Mutating a nanobody against a Piscinibacter cupredoxin domain

An isoleucine, set in a short loop between a cysteine and a histidine, marks the site studied here. It belongs to the target, a cupredoxin domain-containing protein from an unclassified Piscinibacter, and the binder was a nanobody of 112 residues. All structures and outcomes below came from computed predictions, with no affinity measured.

Target sequence: METRTMMTTARHWVAALMALHTLPAQAGDHVVPQKGNAFAVKRLEIRVGDTVRFLNLDPVPHNAFSLSPGNPFDTKILTKGESRDISFDNPGIVDIECAIHPGMQMSIEVRR

Starting nanobody: EVQLVESGGGLVQAGGSLRLSCVASGITIRDHYMAWYRQPPGNERDWVATIKGTLTLYADSVKGRFTVSRDNAKNTLYLQMNSLEPEDTATYYCWDSQSRIWGQGTLVTVSS

Folding the sequences together gives this model.
């Protein structure tokens, strides 16, 4: 009894429920601490539309400002523990300084 | 050529007052972050005060005694120093954040 049953194993591959979604390009959160009269990050690479948070960890005031033509800005004064978010909407190299402390500087490369 | 020229330093007795001037040429300082620094003998330059527009900031050691101001018509930055103490003895420097130029300094000596 029970002759060979040729079982055709037509298996339906369950499509993976996990779609590989590249998340929509959303403003990336980058944090640049200010400590020891310095930006803790000297060079940062971001994409157009990304946001950078400048966070003052020093007891003295700082700002972060740029005169770079594609991305001019001024965080205004940040006291200890204050932060400010800056959006970078144009590609290029952005030179950033503290207007209070000479030599306190960094650069951000904004890529398409 | 951008220059900052300080004047008004001198010898003063403790409790006295001096007014320092910093005349800018080659730039207009109206909306710049500008600062006073001081270098006590044998020490590094220390931040004293910053001005931008109506914003003024002071180091804790000079709050209530020193006042930074600016006369845009004369392109001149001032530091009014009252209730001077021997610890205020230093060479005082004016600094412009946007041009990154220092003045040559003016010596203040406060005697006991």
């Amino acid at each position: 009894m029970e002759t060979r049953t040729m079982m055709t194993t037509a298996r339906h591959w369950v499509a993976a429920l996990m779609a590989l979604h590249t998340l929509p390009a959303q403003a990336g959160d980058h944090v640049v601490p200010q400590k020891g009269n310095a930006f803790a990050v000297k060079r940062l690479e971001i994409r157009v539309g990304d946001t950078v948070r400048f966070l003052n960890l020093d007891p003295v005031p700082h700002n972060a400002f740029s005169l770079s033509p594609g991305n001019p800005f001024d965080t205004k004064i940040l006291t200890k523990g204050e932060s400010r978010d800056i959006s970078f909407d144009n590609p290029g190299i952005v030179d950033i300084e503290c207007a209070i402390h000479p030599g306190m500087q960094m650069s951000i490369e904004v890529r398409r | 050529e951008v220059q900052l020229v300080e004047s008004g330093g001198g010898l003063v007795q403790a409790g006295g007052s001096l007014r320092l001037s910093c005349v800018a040429s080659g730039i207009t300082i109206r909306d710049h972050y500008m600062a006073w620094y001081r270098q006590p003998p044998g020490n590094e330059r220390d931040w004293v005060a910053t001005i931008k527009g109506t914003l003024t900031l002071y180091a804790d050691s000079v709050k209530g005694r020193f006042t930074v101001s600016r006369d845009n018509a004369k392109n001149t930055l001032y530091l009014q120093m009252n209730s001077l103490e021997p610890e205020d003895t230093a060479t005082y420097y004016c600094w412009d954040s946007q041009s990154r130029i220092w003045g040559q300094g003016t010596l203040v000596t406060v005697s006991s």

Residues are numbered sequentially along each chain, without an antibody numbering scheme. In the starting model, the binder's Y37, W47, W95 and W102 gathered around the target loop bearing A99, I100 and P102, while residues from all three CDRs, the nanobody's variable loops, reached the surrounding surface. Each variant was made from the best design so far, called the working design, and compared with it.

Variant 1. The mutation S97→Y put a large aromatic ring in the binder's CDR3, where a small serine had rested against target A99. Predicted affinity for this variant went down, and the serine stayed. The complex could not be modelled with confidence, so the new contacts were unknown, but tyrosine may have needed more room than the position offered.

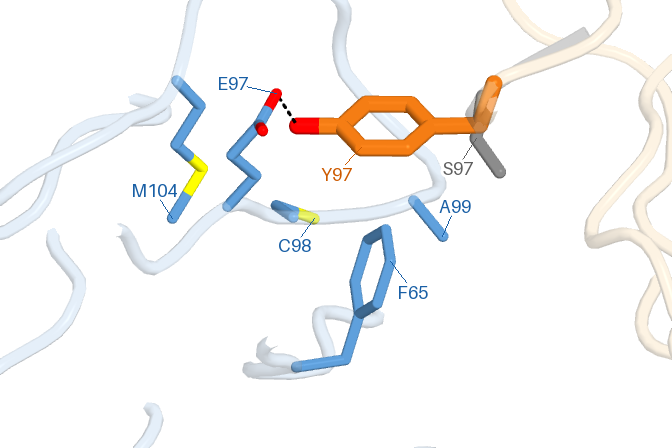
Binder mutation S97→Y near target F65, E97, C98, A99 and M104, with the old side chain in gray, the new one in orange and target residues in blue. Throughout, dashed lines are the polar contacts of just the one model drawn; the text counts only contacts that most of the models share.

Variant 2. Next door in CDR3, Q98→Y replaced a glutamine that lay against target L67. The complex was predicted to bind more tightly, and this variant became the working design. The tyrosine kept the contact with L67 and also reached target F65. A broad ring probably covered these two hydrophobic side chains better than a flexible, polar glutamine could.

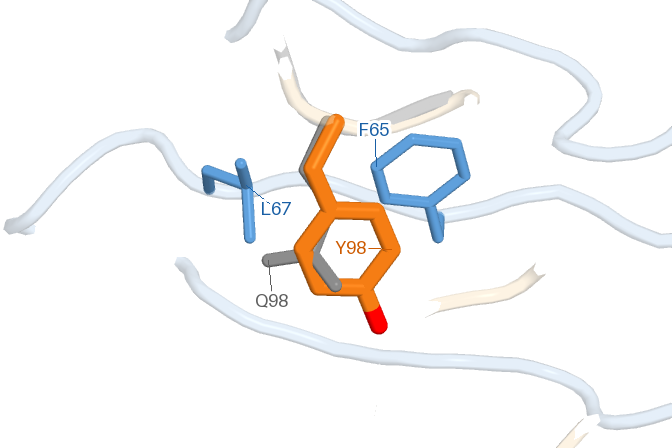
Binder mutation Q98→Y beside target F65 and L67.

Variant 3. In CDR2, K52→Y removed a lysine that only grazed target D74. Predicted binding strength seemed about level with that of the working design, so the lysine was retained. The tyrosine formed a hydrogen bond to target K76, but this brought no evident benefit here. A new hydrogen bond need not be a net gain, since both partners give up interactions with water to make it.

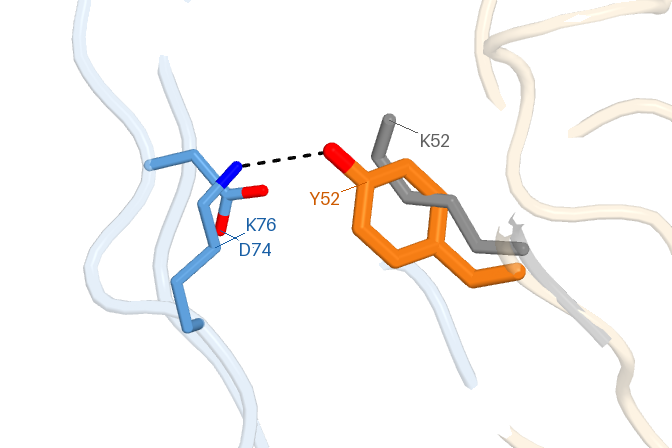
Binder mutation K52→Y with target D74 and K76.

Variant 4. L57→A shortened a CDR2 leucine that sat against target P61 and I77. Predicted affinity fell, and the leucine was kept. No reliable arrangement of the two proteins emerged. The likely cost was lost hydrophobic packing, because alanine's lone methyl group would struggle to span the proline and isoleucine that leucine had bridged.

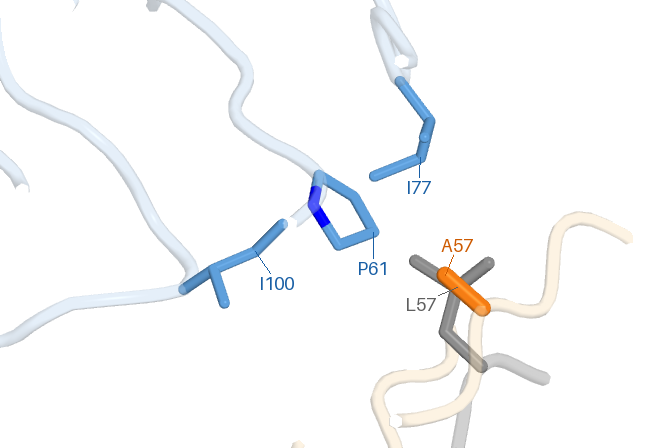
Binder mutation L57→A near target P61, I77 and I100.

Variant 5. L55→S exchanged another CDR2 leucine, also in contact with target I77, for a small polar residue. The complex was predicted to bind less tightly than that of the working design, and the mutation was dropped. The serine made no consistent contact with the target, which suggested that the leucine's reach and nonpolar surface had helped to shield I77 from water.

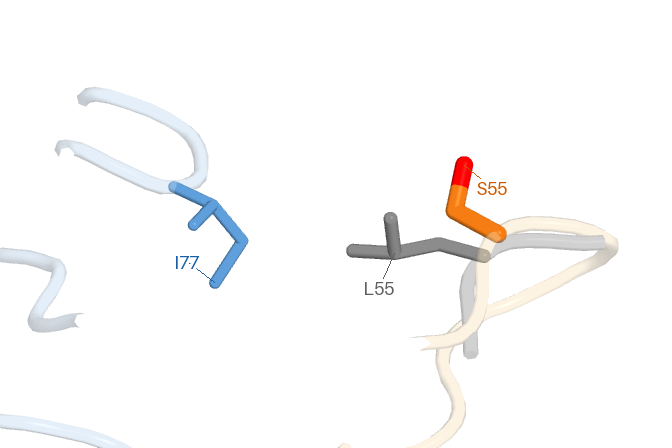
Binder mutation L55→S beside target I77.

Variant 6. Y98→E placed a negative charge in CDR3, where the tyrosine had covered target F65 and L67. Computed binding strength seemed lower than for the working design, which kept its tyrosine. The glutamate merely brushed L67 and no longer met F65. With both glutamine and glutamate trailing tyrosine, this patch appeared to prefer a ring to a polar or charged chain.

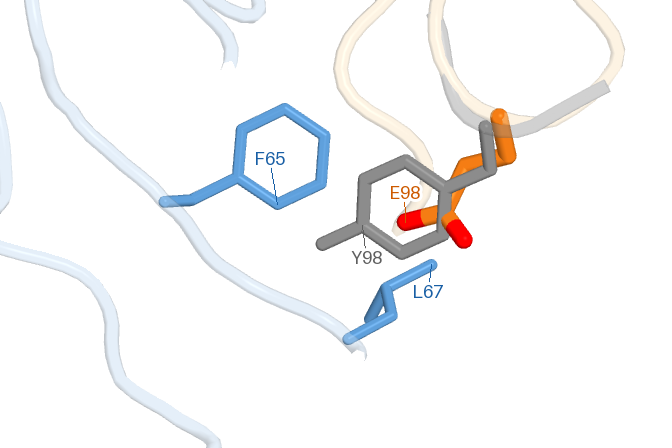
Binder mutation Y98→E with target F65 and L67.

Variant 7. S97→I swapped the CDR3 serine next to target A99 for a branched hydrophobic residue. Predicted affinity went down, leaving the working design unchanged. The nanobody's placement was too uncertain to read contacts from. As with tyrosine at this position, crowding was a plausible cause, since a nonpolar side chain can only help if it fits.

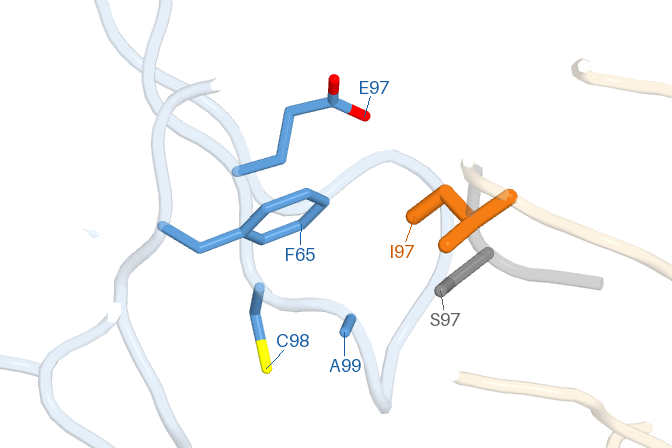
Binder mutation S97→I near target F65, E97, C98 and A99.

Variant 8. Y33→F removed the hydroxyl from a CDR1 tyrosine that hydrogen-bonded to target D74 and lay against both that aspartate and target A99. The complex was predicted to bind far less tightly, so the tyrosine stayed. No dependable structure was obtained. Because the two side chains differ only by the hydroxyl, the lost hydrogen bond was the most likely explanation.

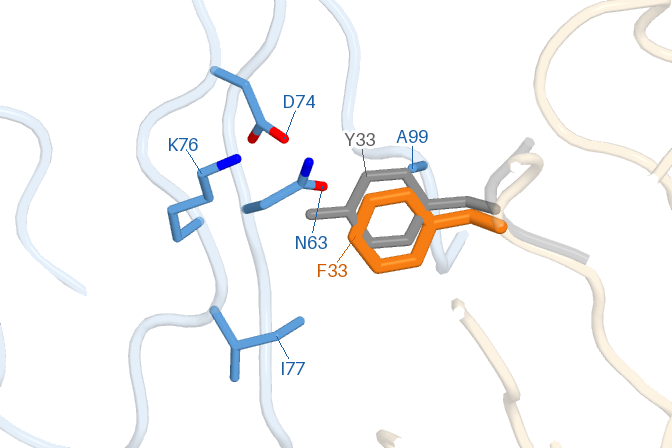
Binder mutation Y33→F among target N63, D74, K76, I77 and A99.

Variant 9. S97→V replaced the CDR3 serine touching target A99 with a branched residue one carbon smaller than isoleucine. Modelled binding strength seemed lower than for the working design, and valine was not adopted. It contacted target F65 as well as A99, but elsewhere the binder's Y33 lost its packing against target D74. The added bulk may have nudged the interface out of register, trading an established contact for a new one.

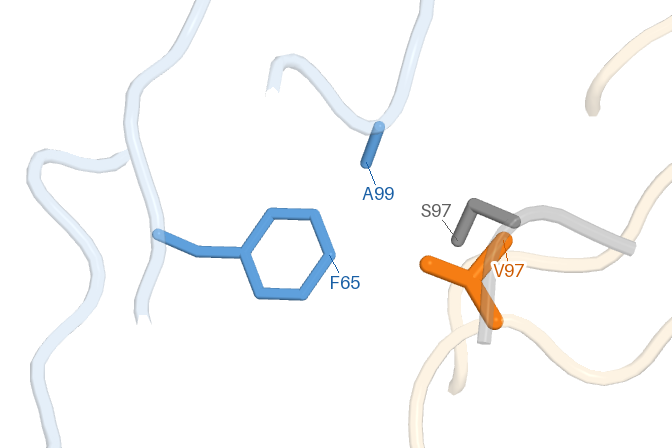
Binder mutation S97→V beside target F65 and A99.

Variant 10. Y33→V took away both the ring and the hydroxyl with which this CDR1 residue had met target A99 and D74. Predicted affinity dropped sharply, and the variant was set aside. Its binding geometry was uncertain, but valine could supply neither the tyrosine's reach nor its hydrogen bond to D74. Together with the phenylalanine result, this suggested that hydrophobic character alone was insufficient here.

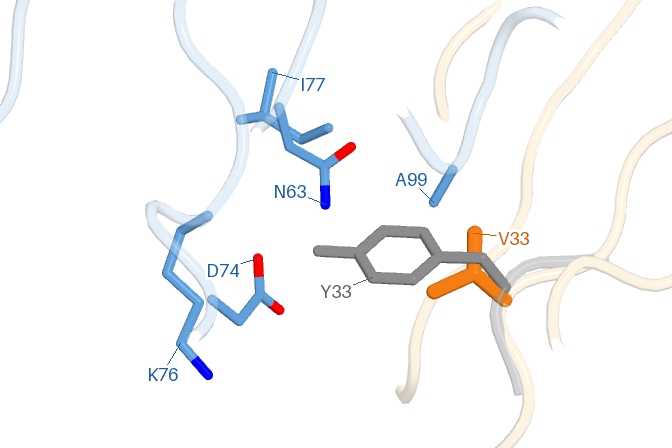
Binder mutation Y33→V, overlaid on the earlier design's pose, with target N63, D74, K76, I77 and A99.

Variant 11. S97→A trimmed the hydroxyl from the CDR3 serine lying against target A99. The complex was predicted to bind far more tightly, and the mutation joined Q98→Y in the working design. The alanine touched the same target residue, so the contacts alone did not explain the gain. One reading fitted every variant here: the space was tight and nonpolar, making a hydroxyl costly to bury and leaving too little room for valine, isoleucine or tyrosine.

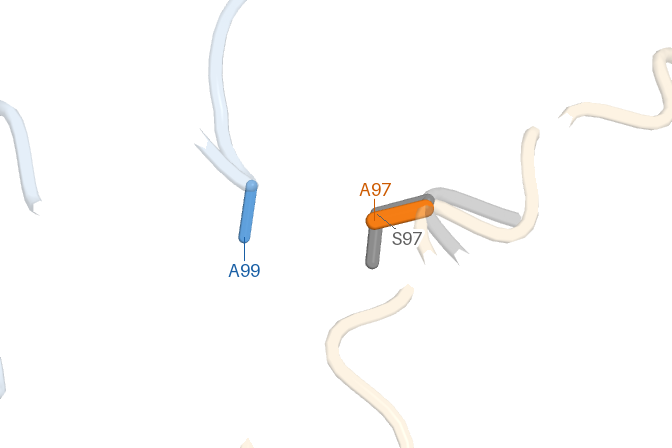
Binder mutation S97→A next to target A99.

Variant 12. L57→P introduced a proline into CDR2 in place of the leucine bridging target P61 and I77. Predicted binding strength seemed much lower than for the working design, and the leucine remained. The model gave no trustworthy view of the contacts. Like alanine, proline lacks leucine's reach, and it may also have distorted the backbone, whose rotation it restricts and whose amide hydrogen it removes.

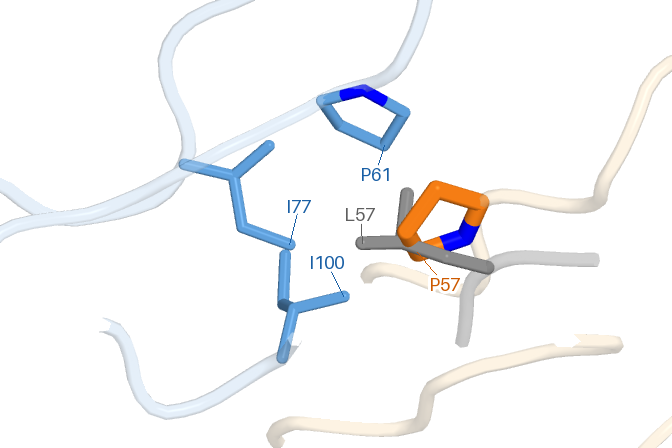
Binder mutation L57→P with target P61, I77 and I100.

Variant 13. T50→K put a long, positively charged side chain in CDR2, where threonine had made only glancing contact with target I100. Predicted affinity fell steeply, so the threonine was kept. The nanobody could not be placed with confidence. Lysine may have crowded the isoleucine or carried its charge into nonpolar surroundings with nothing to balance it.

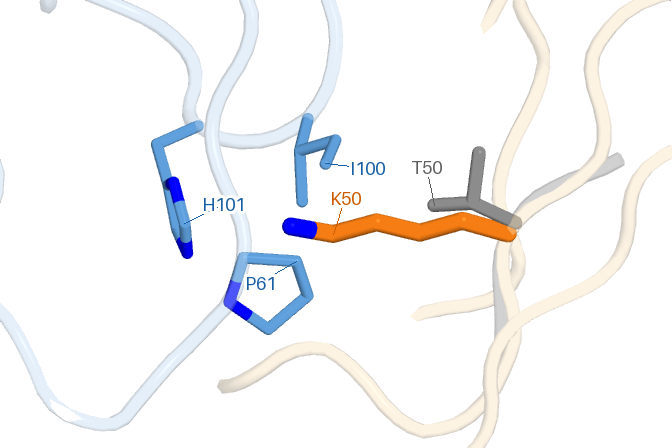
Binder mutation T50→K, overlaid on the earlier design's pose, near target P61, I100 and H101.

Variant 14. K52→Y was made again in CDR2, where the working design's lysine sat near the similarly charged target K76. The complex was predicted to bind more tightly, and the mutation was carried forward. The tyrosine hydrogen-bonded to K76, plausibly replacing repulsion with attraction. The same bond had brought no clear gain in variant 3, and the only sequence difference was the binder's S97→A. The mutation's value therefore seemed to depend on its background, although the contacts did not establish why.

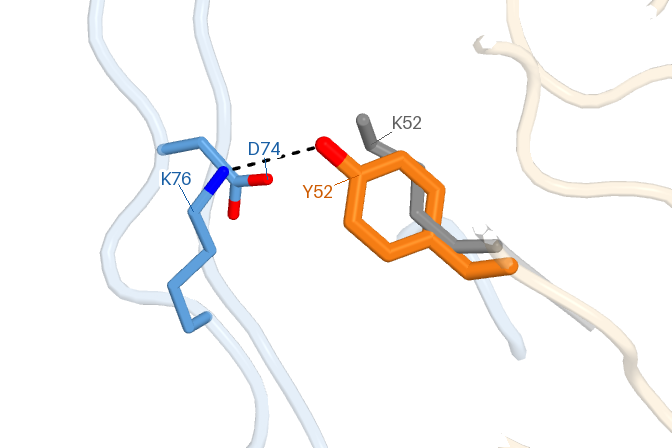
Binder mutation K52→Y beside target D74 and K76.

Variant 15. Y52→T substituted a shorter hydroxyl-bearing residue for the CDR2 tyrosine bonded to target K76. Computed binding strength seemed far lower than for the working design, which retained the tyrosine. The threonine lost that hydrogen bond and settled against target I77, while the binder's Y33 gained packing against target N63. These contacts apparently did not compensate. Threonine is also neutral, so tyrosine's advantage probably involved its reach to K76 and went beyond removing a charge.

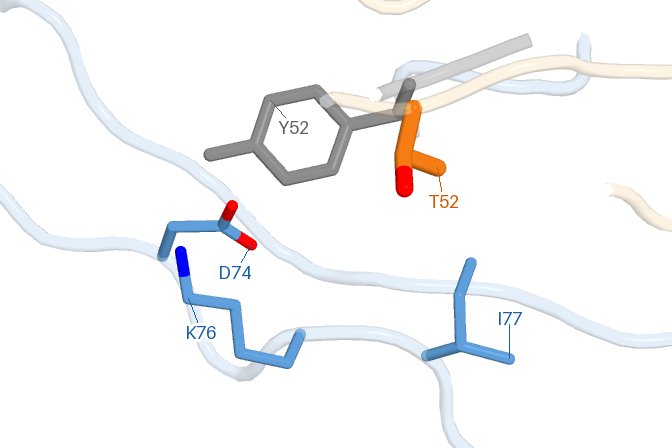
Binder mutation Y52→T near target D74, K76 and I77.

Variant 16. R100→H replaced a CDR3 arginine that formed a salt bridge with target E97. Predicted affinity went up, and this variant became the working design. The histidine both hydrogen-bonded to the glutamate and rested against it. Its compact ring may have preserved a polar interaction while fitting more closely and giving up less flexibility than the long arginine.

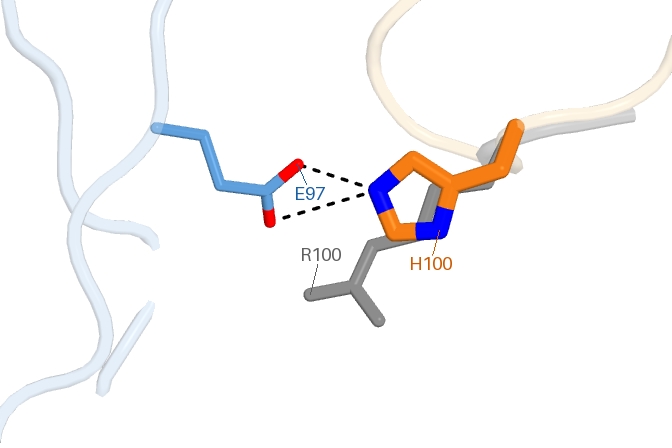
Binder mutation R100→H with target E97.

The best design overall was K52→Y/S97→A/Q98→Y/R100→H. It was predicted to bind far more tightly than the starting nanobody, and its interface was modelled with confidence.

Final nanobody: EVQLVESGGGLVQAGGSLRLSCVASGITIRDHYMAWYRQPPGNERDWVATIYGTLTLYADSVKGRFTVSRDNAKNTLYLQMNSLEPEDTATYYCWDAYSHIWGQGTLVTVSS

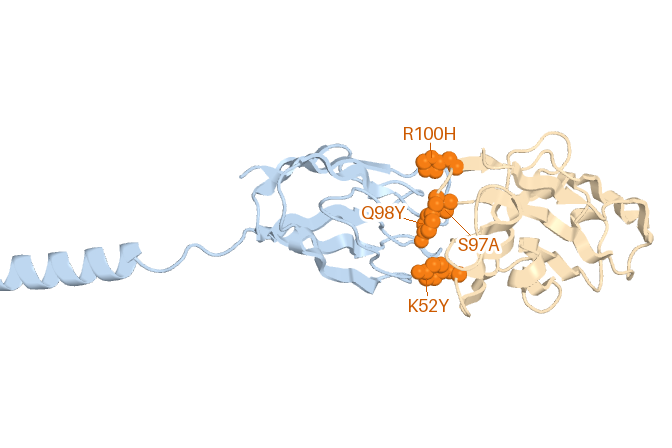
The whole final complex, with the target in pale blue, the binder in pale orange and side chains that differ from the start as orange spheres.

Against this target, the predictions favored close nonpolar packing supported by well-placed hydrogen bonds. The binder's Y37, W47, W95 and W102 surrounded the target loop from A99 to P102, with binder Y37 hydrogen-bonding to the backbone of target I100, although these binder positions were never varied. Among those that were, the preferred packing came from leucines at 55 and 57 over target I77, the latter also meeting target P61, an alanine at 97 against target A99, and an aromatic ring at 98 across target F65 and L67. The favored polar partners were binder Y33 for target D74, binder Y52 for target K76, and binder H100 for target E97.

On the binder, the predictions argued against removing the hydroxyl of Y33, shortening either leucine or Y52, and placing proline at 57, lysine at 50 or glutamate at 98. At binder position 97, they favored alanine over serine and over every larger side chain tried.